The target is a phosphopantetheine-binding protein from Paenibacillus.

Target sequence: MGNVEQIVLNSYRKVLEDSGRDTNVSLDVVIGRNTGLDSLGLVNLMVEIEEALDITLESVLIEIRQSIMLFELVPLVERALKESMS

Starting nanobody binder, numbered sequentially rather than by an antibody scheme: EVQLQASGGGLVQAGGSLRLSCAASGSTVDFLPMAWYRQSPGKERELVAKSVLGLTKYADSVKGRFTISNDAAKNTVDLQMNSLKPEDTAVYYCNAKDILRTRPSGDGEDVWGQGTQVTVSS

Backbone model:
């Protein structure tokens, strides 16, 4: 498992824990209300990822909002990380 | 629990080199976002270099002179400092983000090592 994958998964678990949900999850989930990733949940997830990596996700914000599956965020976060570290 | 110990500081003449090392325990350095900061008297602590998942970034004032690298065998994050200037004189601190610990606040947990003094004489 790649390191960005682990960070996204850990960040998702933090969002779920903060909202009182079961944290036994994977990246193979649909982004939506039923998985804790409604609009607020997704914003909270982005904040957790930004804090964990000390980056901004602004350059990929639109693509994150268009994502259907959580694993789709991994390449987006990788790109934002690469841009931030350049 | 991640713990950090910085070493390698000292007195060096301008133009010289030093290598700082930040030893980590409780996790592997390749997994953690790691950074070196420095603080001169009367100034705020400033970022010198950071290493995140194999990518590196440097403050403009040290680009081309300093190199951050991970040493998996020693579980350290090292800062090679070349072409040192008197302006580099500071206490240097290593920092890690402990991404494996959950925090209620939503902030990443910063872990700091003790500082190591670098003094560059003219």
């Amino acid at each position: 498992m790649g390191n960005v994958e682990q960070i996204v998964l850990n960040s998702y678990r933090k969002v779920l824990e903060d909202s009182g949900r079961d944290t036994n999850v994977s990246l193979d989930v649909v982004i939506g209300r039923n998985t804790g990733l409604d609009s607020l949940g997704l914003v909270n997830l982005m904040v957790e990822i930004e804090e964990a990596l000390d980056i901004t996700l602004e350059s990929v914000l639109i693509e994150i909002r268009q994502s259907i599956m959580l694993f789709e965020l991994v390449p987006l976060v990788e790109r934002a990380l690469k841009e931030s570290m350049s | 629990e991640v713990q950090l110990q910085a070493s390698g500081g000292g007195l060096v003449q301008a133009g010289g080199s030093l290598r700082l090392s930040c030893a980590a325990s409780g996790s592997t350095v390749d997994f953690l976002p790691m950074a070196w900061y420095r603080q001169s008297p009367g100034k705020e602590r400033e970022l010198v270099a950071k290493s995140v998942l194999g990518l590196t970034k440097y403050a403009d004032s040290v680009k081309g002179r300093f190199t951050i690298s991970n040493d998996a065998a020693k579980n350290t994050v090292d800062l090679q400092m070349n072409s040192l200037k008197p302006e580099d004189t500071a206490v240097y601190y290593c920092n890690a983000k402990d991404i494996l610990r959950t925090r209620p606040s939503g902030d990443g947990e910063d872990v700091w090592g003790q500082g190591t003094q670098v003094t560059v004489s003219s």

Every structure and binding outcome here was computed, and none was measured.

## Trial 1: K57Y/G106N

With K57Y/G106N, binding was expected to decrease relative to the starting design. The edits replaced a positive charge in CDR2 with an aromatic ring and added an amide to CDR3. Neither binder could be placed reliably on the target, so contacts could not explain the drop. The starting sequence remained the working design.

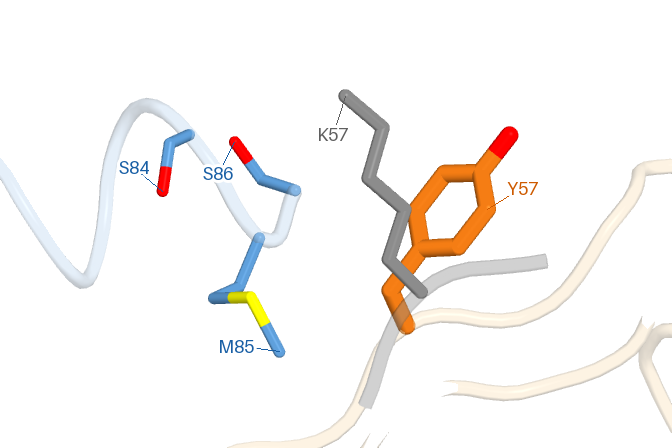
K57Y near target Ser84, Met85 and Ser86, with the old side chain in gray, the new one in orange and target residues in blue. Throughout, dashed lines are the polar contacts of just the one model drawn; some don't hold up in repeat predictions, and the text doesn't count them.

## Trial 2: F31D/P104M/G106F

Given F31D/P104M/G106F, the binder was predicted to bind about as well as before. CDR1 traded a ring for a negative charge, while CDR3 gained two large hydrophobic side chains. None of the three new residues kept a consistent hold on the target, and the edits were set aside.

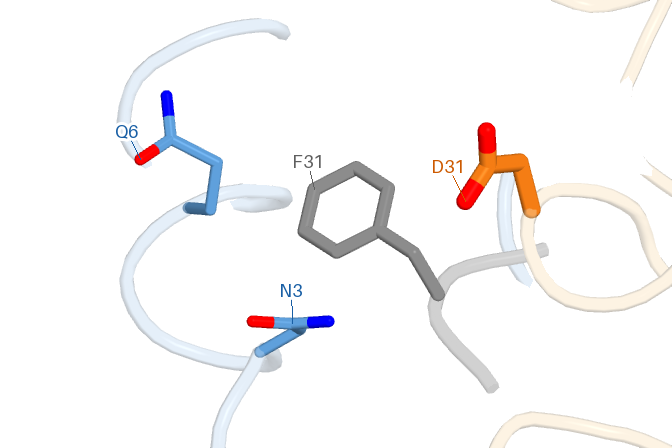
F31D with target Asn3 and Gln6.

## Trial 3: P104V

The P104V change seemed to do little to predicted binding. Valine removed the backbone constraint that proline imposed on CDR3, but the binder's placement stayed uncertain. The working design kept Pro104.

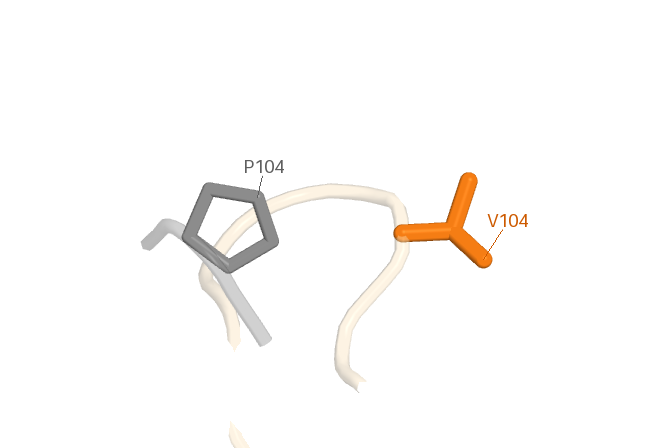
P104V, with the old binder overlaid on the new pose and no target residue near enough to draw.

## Trial 4: K50I/L53M

The predictions made K50I/L53M a loser for binding. In CDR2, a charged lysine became hydrophobic and a branched leucine became a flexible methionine. With no dependable model of the complex, neither edit could be tied to a contact, and both were dropped.

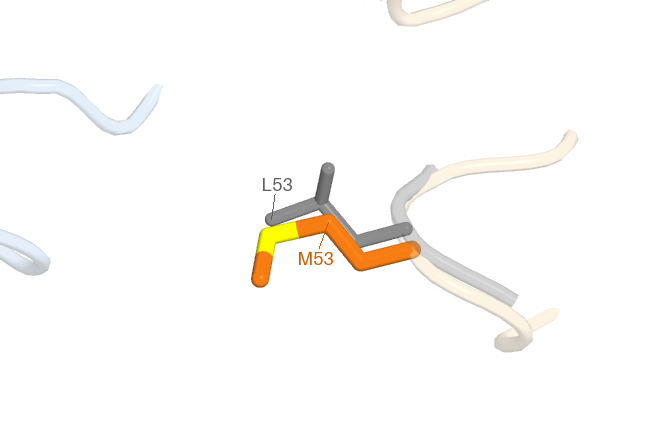
L53M, with the old binder overlaid on the new pose and no target residue within drawing range.

## Trial 5: D30S/V52M

Once D30S/V52M was introduced, expected binding fell below that of the working design. The pair removed a negative charge from CDR1 and lengthened a hydrophobic side chain in CDR2. The binding position remained unresolved, leaving the loss unexplained, and the pair was discarded.

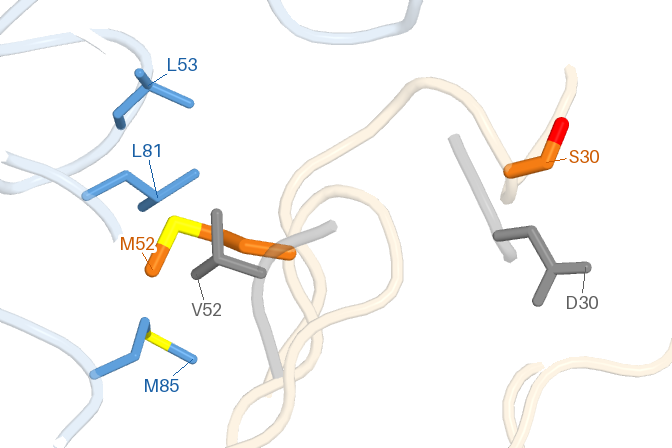
V52M and D30S with target Leu53, Leu81 and Met85.

## Trial 6: K57R/D107P

A binder carrying K57R/D107P was predicted to bind worse. Arginine preserved the positive charge in CDR2, whereas proline removed an acid from CDR3 and restricted its backbone. There were no trustworthy contacts to compare, and the working design was unchanged.

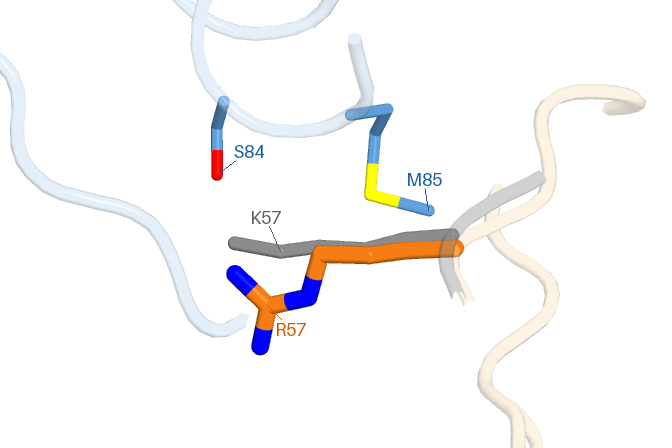
K57R beside target Ser84 and Met85.

## Trial 7: K57F/K97R

The K57F/K97R change seemed to hurt modelled binding, and it was not kept. It put a nonpolar ring in CDR2 and a bulkier positive group in CDR3, without settling the binder on the target. Every replacement of binder Lys57 so far had fared worse, but each had a companion edit that could have been responsible.

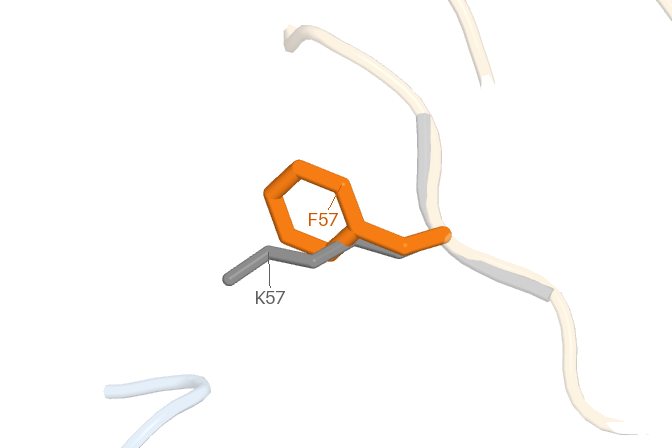
K57F, with the old binder overlaid on the new pose and no target residue close enough to show.

## Trial 8: P104R/G106Y/D107Y

P104R/G106Y/D107Y came out as a loser for predicted binding. These edits gave CDR3 an arginine and two aromatic rings, all capable of extensive contact. No credible binding position emerged, however, so their individual effects were unclear. None was retained.

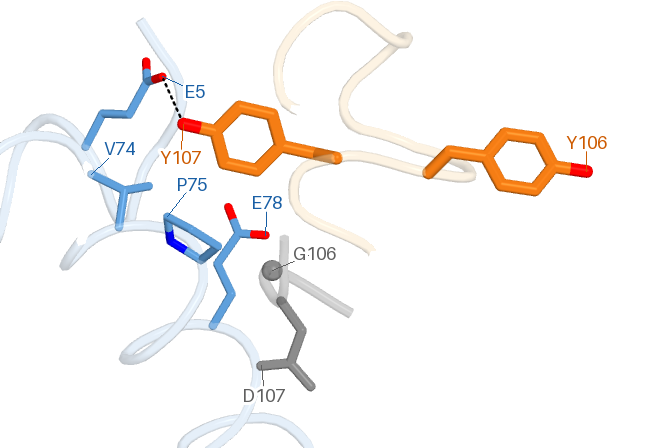
D107Y and G106Y with target Glu5, Val74, Pro75 and Glu78, the old binder overlaid on the new pose.

## Trial 9: D107E

With D107E, binding was expected to decrease. The CDR3 side chain kept its negative charge and grew by one methylene group. The complex was too uncertain to show why that mattered, and the working design kept Asp107.

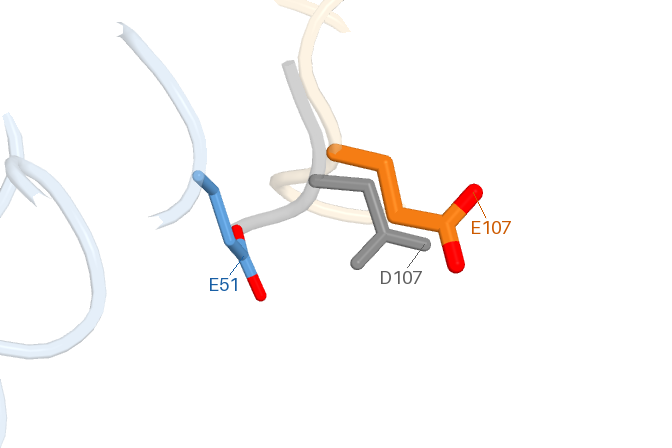
D107E near target Glu51.

## Trial 10: K50V/T56I/G106A

Given K50V/T56I/G106A, the binder was predicted to bind worse. Two polar CDR2 residues became hydrophobic, and a CDR3 glycine gained a methyl group. The added nonpolar surface produced no well-defined interface to interpret, so the starting sequence stayed in place.

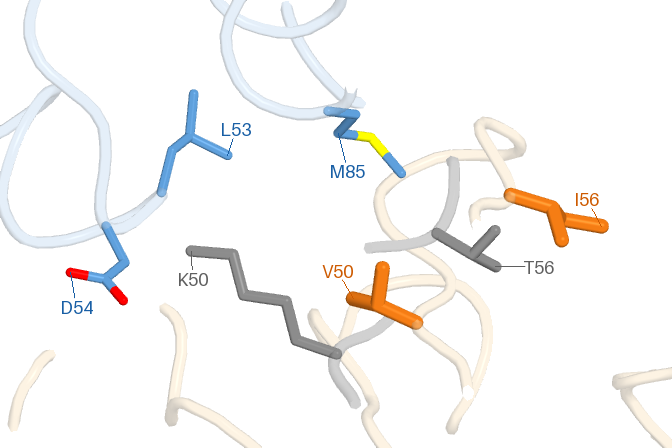
K50V and T56I with target Leu53, Asp54 and Met85.

## Trial 11: P33Y

The P33Y change seemed to help predicted binding greatly, and the variant became the working design. The binder now had a well-defined position on the target. In CDR1, Tyr33 lay against the target's loop residue Asp54 and formed a hydrogen bond with it. Tyrosine can offer a broad ring and a hydroxyl donor to an acidic side chain, neither of which proline has, and that combination probably anchored the complex.

The rest of the interface could now be read. Binder Lys50 formed a salt bridge with the same Asp54, binder Lys97 hydrogen-bonded to the backbone of target Glu51, and binder Leu55 rested on the target's C-terminal helix.

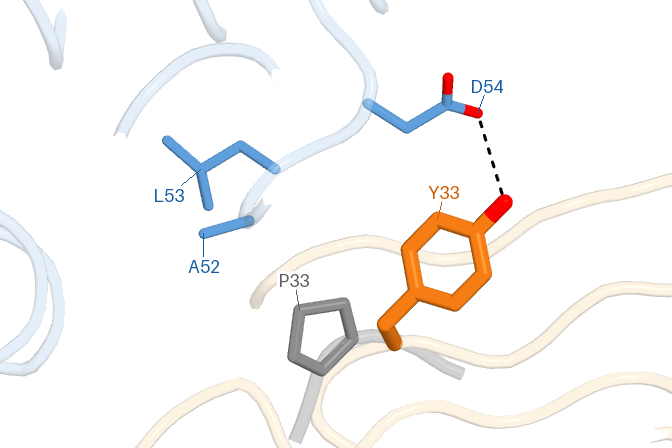
P33Y with target Ala52, Leu53 and Asp54.

## Trial 12: L55I

The predictions marked L55I as a loser for binding. In CDR2, Leu55 had rested against target Leu81, Lys82 and Met85. Isoleucine kept Leu81 and Met85 but lost Lys82, and elsewhere a salt bridge between binder Arg101 and target Glu48 disappeared. The two side chains are equal in size, but isoleucine branches closer to the backbone, so its shape probably fitted this helix less well. Leu55 stayed.

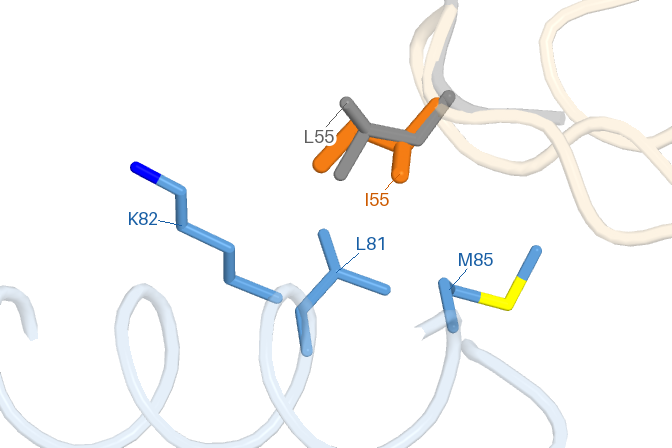
L55I against target Leu81, Lys82 and Met85.

## Trial 13: L55A/L100R

Once L55A/L100R was introduced, expected binding fell far below that of the working design, and the pair was rejected. Binder Leu55 had covered target Leu81, Lys82 and Met85, while Leu100 in CDR3 had touched target Gln6 and Ile7. The variant no longer had a reliable placement. Alanine was probably too short to cover the first patch, and arginine may have brought an unwelcome charge beside Ile7, but the two effects could not be separated.

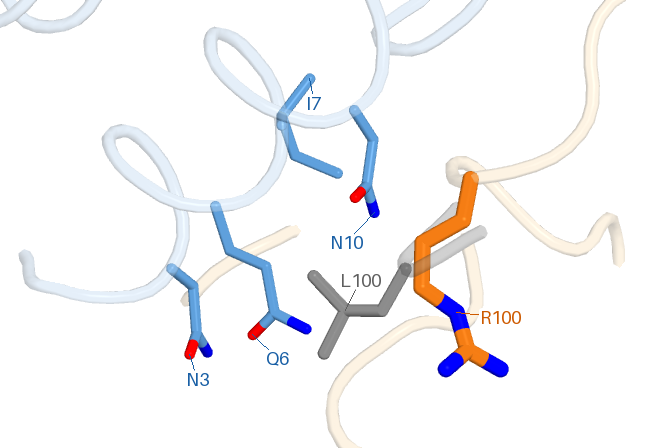
L100R with target Asn3, Gln6, Ile7 and Asn10.

## Trial 14: L32Q/K50V/K97E

A binder given L32Q/K50V/K97E was predicted to bind far worse. Its Leu32 had only grazed target Asn3, but the two lysines had been well connected. Lys50 had made a salt bridge with target Asp54, hydrogen-bonded to that residue's backbone and leaned on Met85, while Lys97 had bonded to the backbone of target Glu51.

Neither valine nor glutamate can donate those side-chain hydrogen bonds, and the variant had no clear binding position. Losing positive charge beside an acidic patch was a plausible cause, though no single edit could be blamed from this trial. All three were dropped.

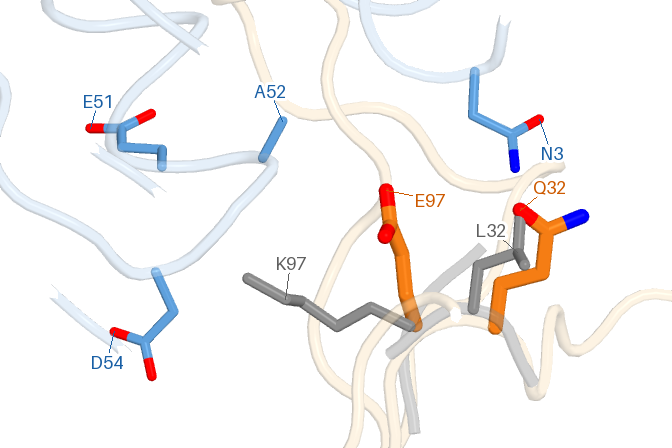
K97E and L32Q with target Asn3, Glu51, Ala52 and Asp54, the variant overlaid on the earlier design's pose.

## Trial 15: K97E

On its own, the K97E change seemed to hurt predicted binding severely. Reversing this CDR3 charge was enough to leave the complex unresolved, even with binder Lys50 intact. Glutamate could not replace lysine's hydrogen bond to the backbone of target Glu51, and it was probably repelled by the target's Glu51 and Asp54 side chains. The working design kept Lys97.

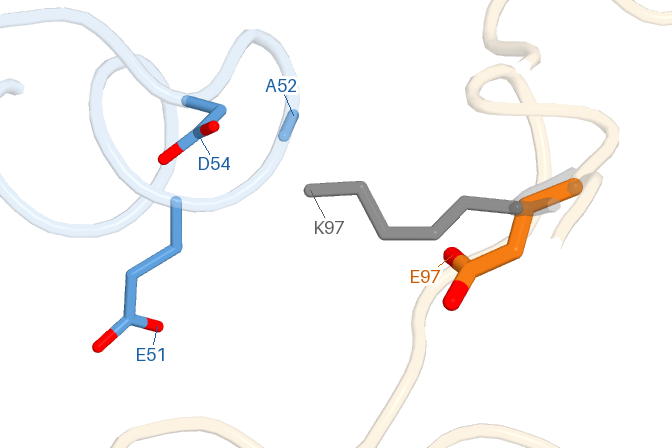
K97E near target Glu51, Ala52 and Asp54.

## Trial 16: Y33F

Y33F was a loser for predicted binding by a wide margin. Binder Tyr33 had both pressed against target Asp54 and hydrogen-bonded to it. Phenylalanine kept the ring and removed only the hydroxyl, yet the binder's position became uncertain again, as it had been with proline. This suggested that the anchor depended on the hydrogen bond and that aromatic bulk alone was insufficient. Tyr33 was retained.

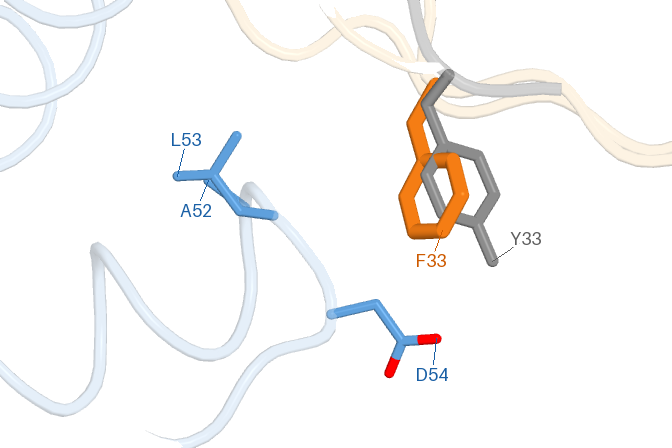
Y33F with target Ala52, Leu53 and Asp54.

## Trial 17: L32Y/I99L/D107G

With L32Y/I99L/D107G, binding was expected to increase, and all three edits entered the working design. Where binder Leu32 had only brushed target Asn3, Tyr32 lay against target Ile7 and Ala52 and hydrogen-bonded to the Ala52 backbone. In CDR3, Ile99 had touched target Ile7 and Ala52, whereas Leu99 met Gln6 and Ile7. Neither Asp107 nor its glycine replacement made a lasting contact.

The binder also shifted. Its Leu53 gained contact with target Val4, its Leu100 left target Gln6 and Ile7, and its Arg101 lost the salt bridge to target Glu48, so those contacts were apparently dispensable here. Tyrosine plausibly suited a spot offering both nonpolar side chains and an accessible backbone, but the gain belonged to the three edits together.

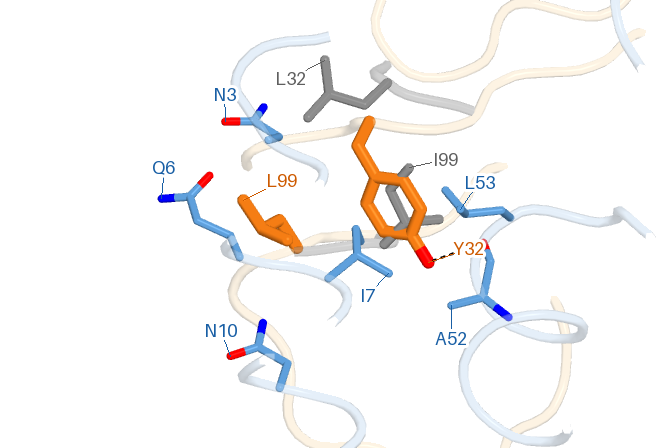
I99L and L32Y with target Asn3, Gln6, Ile7, Asn10, Ala52 and Leu53.

## Trial 18: G106Y/G108I

Given G106Y/G108I, the binder was predicted to bind better, and both edits were carried forward. Neither CDR3 glycine had engaged the target consistently. Tyr106 now lay against target Arg13, Lys14 and Thr23, with its backbone hydrogen-bonded to target Glu17, while Ile108 touched target Ala52. Binder Leu99 also reached target Asn10, and the backbone of binder Gly107 formed a hydrogen bond with that asparagine.

An aromatic ring can lie along the long arms of arginine and lysine, and isoleucine suits alanine's nonpolar methyl group. Replacing two glycines may also have steadied the loop, though neither edit was tested alone. G106Y had been part of an unfavorable combination in trial 8, so its value may have depended on its neighbors or on an already anchored binder.

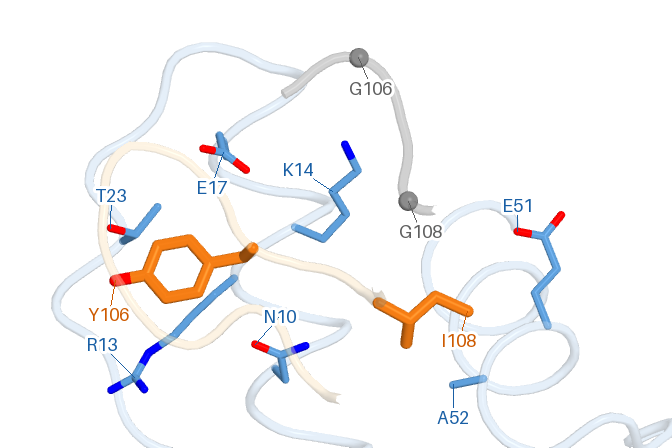
G106Y and G108I with target Asn10, Arg13, Lys14, Glu17, Thr23, Glu51 and Ala52, the old binder overlaid on the new pose.

## Trial 19: G107L

The G107L change seemed to hurt predicted binding. Leucine lost the backbone hydrogen bond from binder Gly107 to target Asn10 and made no stable contact in return. Glycine's small size and conformational freedom probably let this part of CDR3 approach the target's first helix closely. Gly107 stayed.

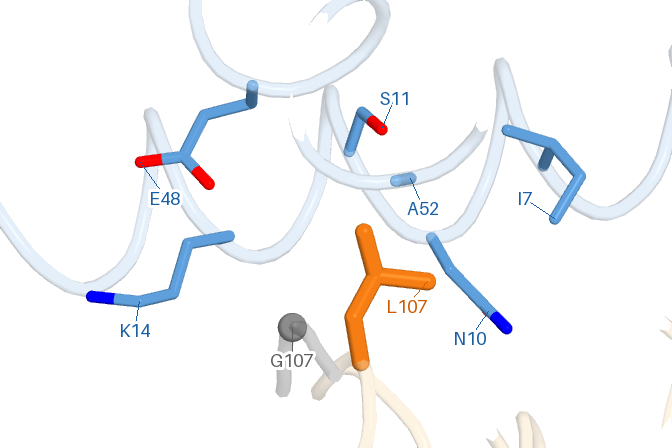
G107L with target Ile7, Asn10, Ser11, Lys14, Glu48 and Ala52.

## The final design

The best design overall came from trial 18 and carried L32Y/P33Y/I99L/G106Y/D107G/G108I. It had a confidently modelled interface and was predicted to bind far better than the starting nanobody.

Final sequence: EVQLQASGGGLVQAGGSLRLSCAASGSTVDFYYMAWYRQSPGKERELVAKSVLGLTKYADSVKGRFTISNDAAKNTVDLQMNSLKPEDTAVYYCNAKDLLRTRPSYGIEDVWGQGTQVTVSS

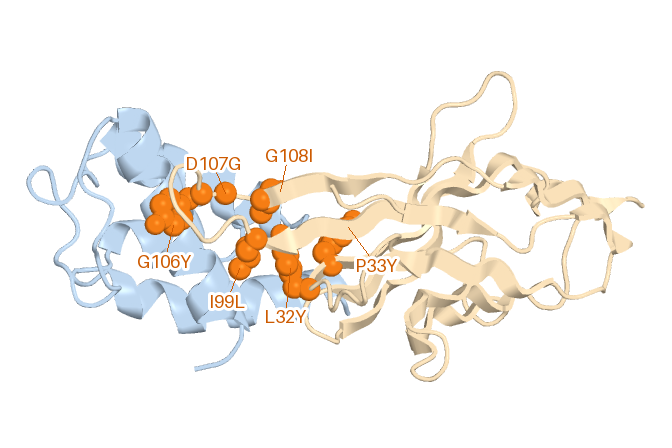
The whole final complex, with the target in pale blue, the binder in pale orange and side chains that differ from the start as orange spheres.

## What this target wants from a binder

The predictions favored hydrogen-bond donors and positive charge around the target's acidic stretch from Glu51 to Asp54. Binder Tyr33, with its hydroxyl, and Lys97 had the clearest support from single edits. Binder Lys50 added a salt bridge to target Asp54, although it was never changed alone.

On the neighboring nonpolar surface, the models favored well-fitted hydrophobic side chains. Binder Val52, Leu53 and Leu55 together covered target Val4, Leu53, Leu81 and Met85, while binder Lys57 touched target Met85 and bonded to the Ser84 backbone. Binder Tyr32, Leu99 and Ile108 met the patch formed by target Ile7 and Ala52.

Along the target's first helix, the favored arrangement placed a ring at binder position 106 against Arg13 and Lys14, with glycine at 107. The backbone of binder Ser105, Tyr106 and Gly107 supplied hydrogen bonds to target Glu17 and Asn10.

The predictions argued against removing the hydroxyl at binder position 33, putting an acid at 97, swapping leucine for isoleucine at 55 or crowding 107 with leucine. Extra bulk in CDR3 brought a predicted gain only after the binder was anchored at target Asp54.